Side-chain changes in a nanobody against a RelE/ParE family toxin

The binder covered a helical face and adjoining strand residues of its target, a type II toxin-antitoxin system RelE/ParE family toxin from Gammaproteobacteria. This surface combined aliphatic and aromatic side chains with charged ones. All structures and effects on binding were computed, and are plausible estimates rather than measurements.

Target sequence: MSLKWTRKAAADLDAIYDHYVVLIGPEKALKAVQDIVEQVKPLQQVANQGAGRPSEVPGVRTLTLERWPFSAPFRVKGKEIQILRIDRVEITP

Starting nanobody (VHH): QVQLQESGGGLVQAGGSLRLSCTVSGRLPVMGTIGWFRQAAGKGREFVAAMSWQLGLTYHTDSVKGRFTISKDSAKNTMYLQMNSLKPEDTAVYYCAHRPRLGDYDTESDYTNWGQGTQVTVSS

Folding the sequences together gives this model.
Amino acid sequence: MSLKWTRKAAADLDAIYDHYVVLIGPEKALKAVQDIVEQVKPLQQVANQGAGRPSEVPGVRTLTLERWPFSAPFRVKGKEIQILRIDRVEITP
Amino acid sequence: QVQLQESGGGLVQAGGSLRLSCTVSGRLPVMGTIGWFRQAAGKGREFVAAMSWQLGLTYHTDSVKGRFTISKDSAKNTMYLQMNSLKPEDTAVYYCAHRPRLGDYDTESDYTNWGQGTQVTVSS
């Protein structure tokens, strides 16, 4: 299976980097984005495609990421795993 | 200032392989993308493949998927395009180019720095 980052998901990574540059500096911001990418990569393997939970959109599952407050909606289309977005997760007490 | 130089083009028979190199000098933004575009005679320049420099994300247009592989050697500041199973339709001038963002990686007009190009000719 191939892993595809949509144009919107790639742009979400740009925005996440910009956000963290202001808060924690460029070195740590890059590490945050790298960690997000590394947590998504395992979806490329068929055994991991049941990860996350079903979303409101049919055929789309959402992987909640560790360490950073984001989730990754994804879908399987043909022989591709498509990363659709990297969305901020609202944290509720 | 980012500067790019392609090399590795040449004449090859259909079914053959070539590896193109794109050597990068200057400071690359950490969120930057290096892409390959190609232009056949009398046609517009089209997207082939791209790689995010620091993150290692790769992208390919459908017509080269499975045949072309993009990679890098960070120690040499060089990106590679490995082209296998070449077809006469792959004949073009190949350019590497840079943009400072990840999104819209296949949009030619967003690339701000371009190499001079290297000719690839695939004979039937």

Residues were numbered sequentially along each chain, not by an antibody scheme. Each mutant was made from the running best, initially the starting design.

1. R to L at position 101, in CDR3, was predicted to reduce affinity and was dropped. Leucine still lay against target D14 but could not form arginine's salt bridges to D14 and D18, a likely cost on this acidic patch. Binder L57, L102 and Y105 also lost contacts.

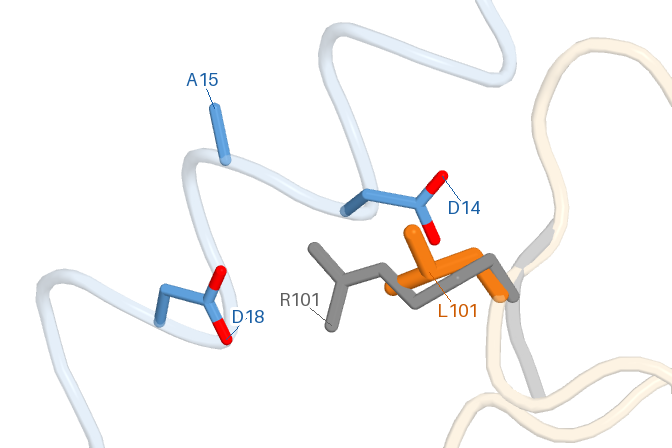
R to L at position 101 near target D14, A15 and D18, with the old side chain gray, the new one orange and target residues blue. Here and below, any dashes link polar atoms that lie close in one sampled model; only those that persist from model to model count as bonds in the text.

2. The predicted effect of Q to N at position 54, in CDR2, was beneficial. Glutamine had only grazed target L30 and Q34, whereas the shorter asparagine hydrogen-bonded to Q34 through its backbone. This apparently outweighed a lost hydrogen bond from binder Y105 to the target W5 backbone. The mutant became the running best.

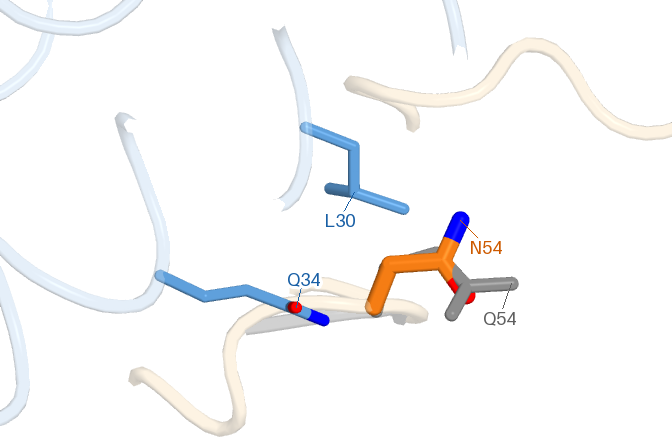
Q to N at position 54, with target L30 and Q34.

3. L to Q at position 55, Y to G at 59 and L to F at 102 were together computed to be severely detrimental. In CDR2, glutamine gave up leucine's packing against target V33 and Q34, and glycine lost target W5. In CDR3, phenylalanine retained target A10 and L13 but lost the packing and backbone hydrogen bond to D14. Poorer nonpolar coverage probably contributed, although no change was isolated.

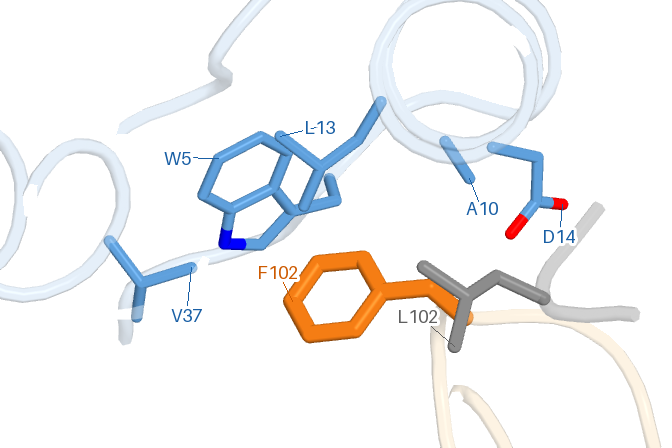
L to F at position 102, with target W5, A10, L13, D14 and V37.

4. With G to E at position 103 and D to S at 104, the binder's modelled hold was essentially unchanged. Glutamate preserved the backbone hydrogen bond to target D14 and added contact with A11, while serine gave up only a marginal approach to target R7. Neither CDR3 change was retained.

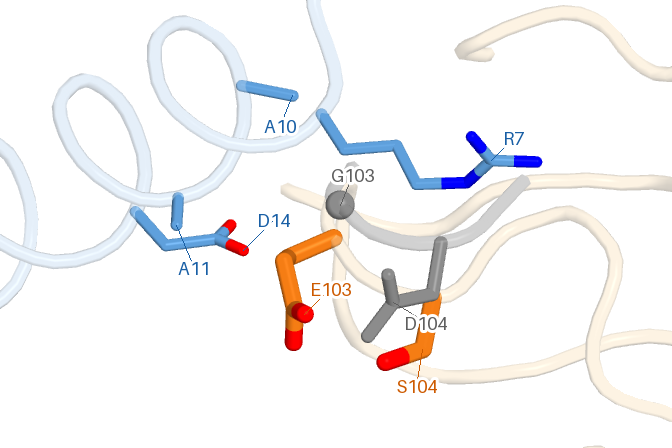
G to E at position 103 and D to S at 104, with target R7, A10, A11 and D14.

5. The mutant with L to T at position 57, Y to D at 59 and R to D at 101 was expected to engage the target less strongly than the running best. The CDR2 changes removed packing against target W5 and V37, position 101 lost its salt bridges, and the binder adopted a different pose. Repulsion between the new aspartate at 101 and target D14 and D18 may have encouraged the shift.

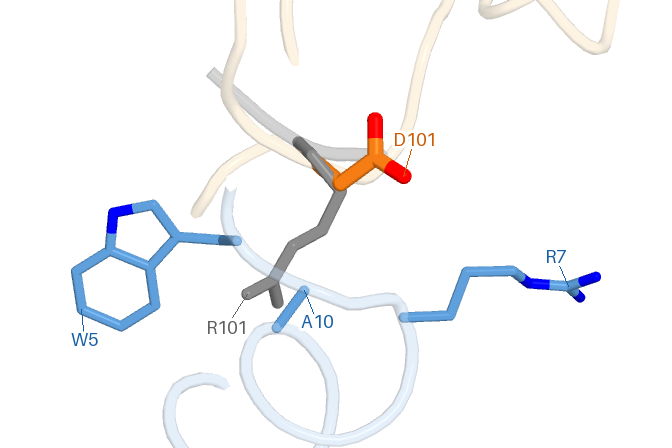
R to D at position 101, with target W5, R7 and A10 and the previous binder superimposed on the new pose.

6. L to E at position 55, G to D at 103 and Y to M at 105 greatly hurt predicted binding. The binder could not be placed reliably, so its new contacts were unknown. Binder L55 had rested against target V33 and Q34, G103 had bonded to D14, and Y105 had lain against R7. Negative charges beside nonpolar V33 and acidic D14 were plausible liabilities.

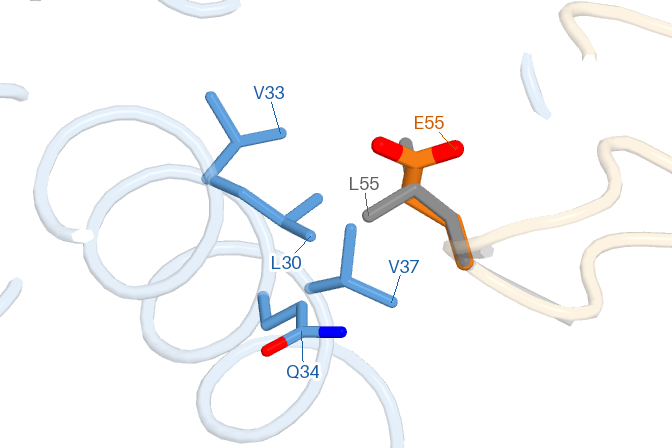
L to E at position 55, superimposed on the earlier pose, with target L30, V33, Q34 and V37.

7. V to P at position 30, R to G at 101 and L to W at 102 were predicted to roughly preserve affinity. In CDR1, proline kept valine's contacts with target Y17 and L30. Glycine lost the salt bridges, and tryptophan kept the backbone bond to target D14 but packed only against A10. New contacts from binder M31 to target D14 and V33 may have compensated. The running best stayed as it was.

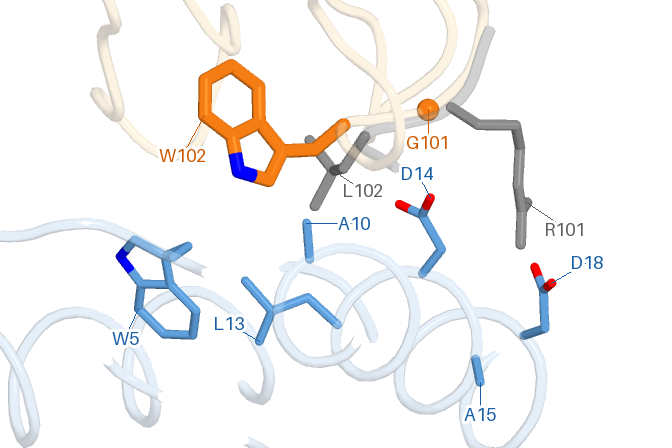
L to W at position 102 and R to G at 101, with target W5, A10, L13, D14, A15 and D18.

8. The computed effect of N to A at position 54, R to G at 101 and D to E at 110 was detrimental. Alanine touched target L30 but lost the backbone bond to Q34, and glycine again removed the salt bridges. Position 110, in CDR3, made no persistent contact in either form. Here the polar losses seemed to go uncompensated.

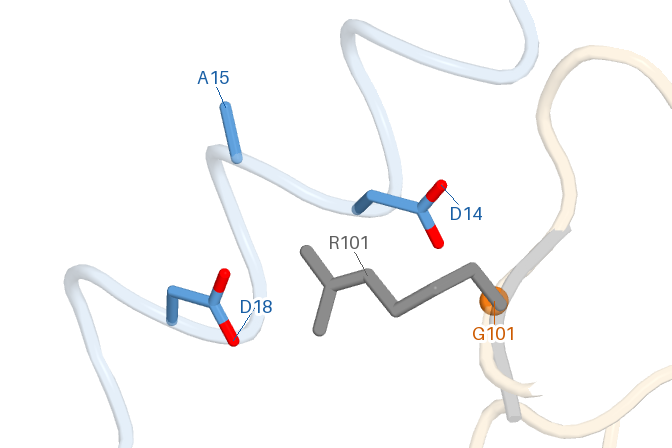
R to G at position 101, with target D14, A15 and D18.

9. V to P at position 30, R to L at 101 and D to L at 110 were together computed to be beneficial, and all were carried forward. Proline retained target Y17 and L30, binder L101 kept only packing against target D14, and binder L110 stayed off the interface. Binder L102 lost its packing on D14, but M31 gained target D14 and V33, as in mutant 7, which shared the proline. Since leucine at 101 had fared worse alone, the gain presumably depended on its context, perhaps a better-seated CDR1.

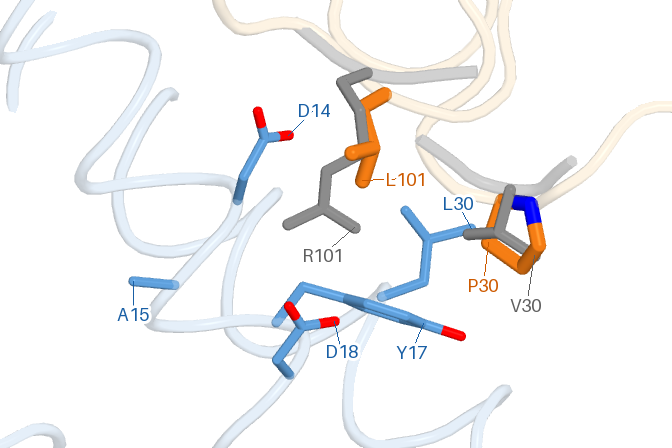
R to L at position 101 and V to P at 30, with target D14, A15, Y17, D18 and L30.

10. With P to D at position 30, the predicted hold on the target stayed about the same. Aspartate maintained packing against target Y17 and L30 and added a hydrogen bond to Y17, possibly offset by the cost of desolvating a charge. Proline remained in the running best.

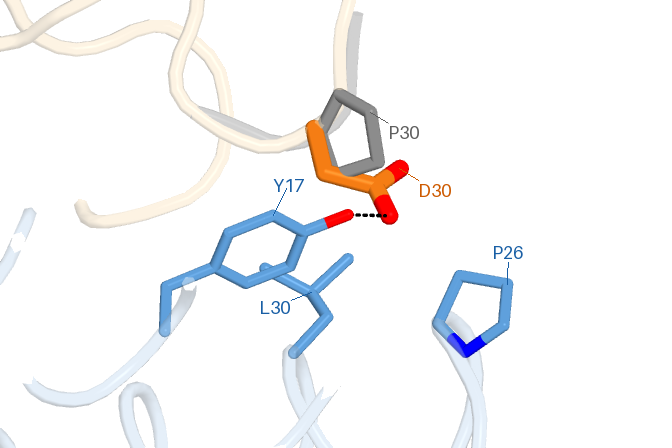
P to D at position 30, with target Y17, P26 and L30.

11. The mutant with P to K at position 30, M to Y at 31 and Y to F at 59 was modelled as engaging less strongly than the running best. Lysine lost target Y17. Tyrosine at 31 hydrogen-bonded to target L13 and D14 but gave up methionine's packing against L13 and V33, suggesting that polar bonds did not replace a nonpolar fit. Position 59 remained marginal. Elsewhere, binder N54 lost contact with target L30, and binder K65 approached the like-charged target K4.

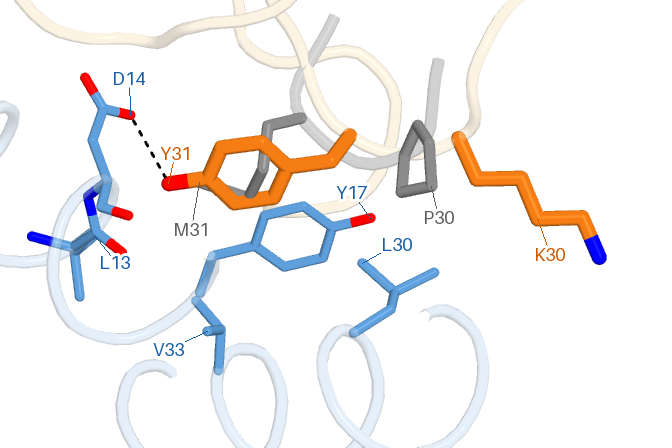
M to Y at position 31 and P to K at 30, with target L13, D14, Y17, L30 and V33.

12. P to N at position 30 and Y to W at 59 helped predicted binding, and both were kept. Asparagine preserved the packing against target Y17 and L30 and hydrogen-bonded to Y17 and the P26 backbone; unlike aspartate, its side chain is neutral and can donate such bonds. Tryptophan bonded to the backbone of target W5, which tyrosine had only skimmed. Binder L55 gained target V37, and binder L102 regained packing against target D14 as M31 lost it. Either change could have driven the improvement.

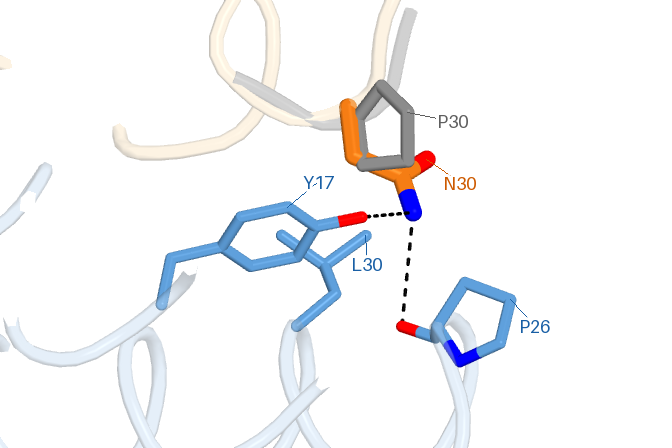
P to N at position 30, with target Y17, P26 and L30.

13. L to F at position 57, L to Y at 102 and D to Q at 106 were predicted to reduce affinity sharply. No dependable binding geometry emerged. Previously, binder L57 had fitted against target W5 and V37, L102 against target A10, L13 and D14, and D106 in CDR3 had paired with target R7. The larger rings may have fitted poorly, and neutral glutamine could not supply that salt bridge.

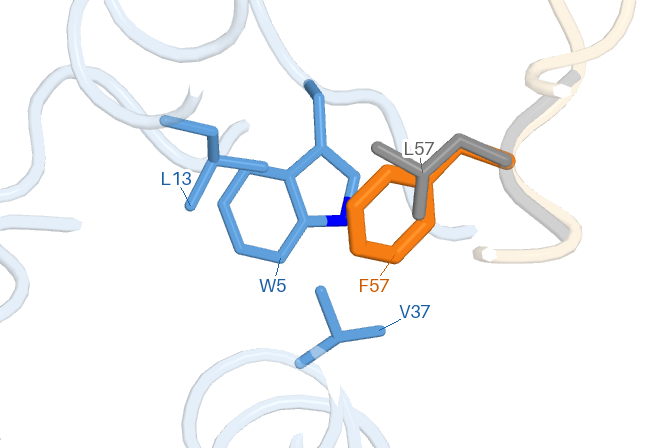
L to F at position 57, superimposed on the earlier pose, with target W5, L13 and V37.

14. The expected effect of W to L at position 59, L to I at 101 and Y to F at 105 was detrimental. Leucine contacted target W5 but lacked the indole NH to bond to its backbone. Isoleucine still met target D14, and phenylalanine touched target A10 as well as R7. The missing hydrogen bond and binder L102's lost packing against D14 may have accounted for the decline.

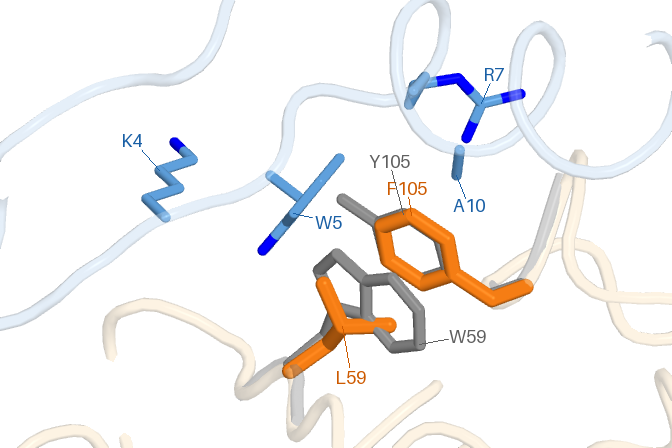
Y to F at position 105 and W to L at 59, with target K4, W5, R7 and A10.

15. T to S at position 107, in CDR3, was computed to be inconsequential and was not adopted. Neither residue contacted the target consistently, so removing a methyl group presumably mattered little.

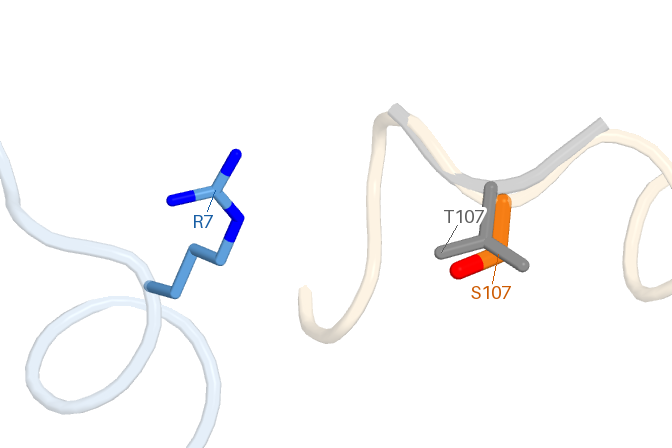
T to S at position 107, with target R7.

16. With D to E at position 104, the modelled hold was about the same, and the change was not kept. Glutamate extended the same charge by a methylene group but, like aspartate, found no lasting partner on the target.

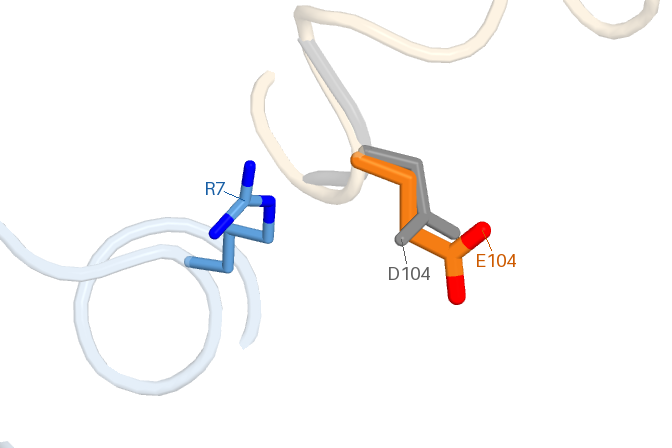
D to E at position 104, with target R7.

The best design overall was mutant 12, which had a confidently modelled interface and was predicted to bind far better than the start. It carried V to N at position 30, Q to N at 54, Y to W at 59, R to L at 101 and D to L at 110.

Final sequence: QVQLQESGGGLVQAGGSLRLSCTVSGRLPNMGTIGWFRQAAGKGREFVAAMSWNLGLTWHTDSVKGRFTISKDSAKNTMYLQMNSLKPEDTAVYYCAHRPLLGDYDTESLYTNWGQGTQVTVSS

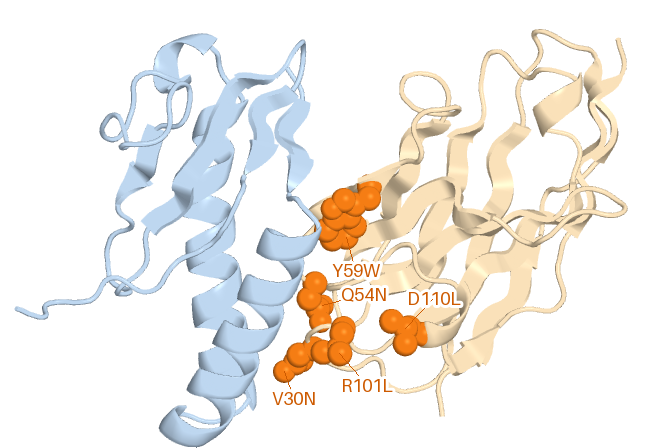
The final complex, with the target pale blue, the binder pale orange and side chains that differ from the start as orange spheres.

The predictions favored nonaromatic, hydrophobic side chains over the target's nonpolar surface: binder M31 against target L13, Y17 and V33, binder L55 and L57 across target V33, V37 and W5, and binder L102 against target A10 and L13. Around these they favored neutral hydrogen-bonding residues, with binder N30 at target Y17 and P26, N54 at target Q34, and W59 at the target W5 backbone. The best design also retained backbone bonds from binder positions 102 and 103 to target D14, binder Y105 and D106 at target R7, and a salt bridge from framework K65 to target E80.

Binder positions 30, 104 and 107 tolerated some variation, whereas arginine at 101 was dispensable only alongside other changes. The predictions disfavored mutants with polar or acidic residues at 55 or 57, aromatic rings at 31 or 57, an acid at 101, or no charge at 106, although each of these cautions rested on changes made in combination.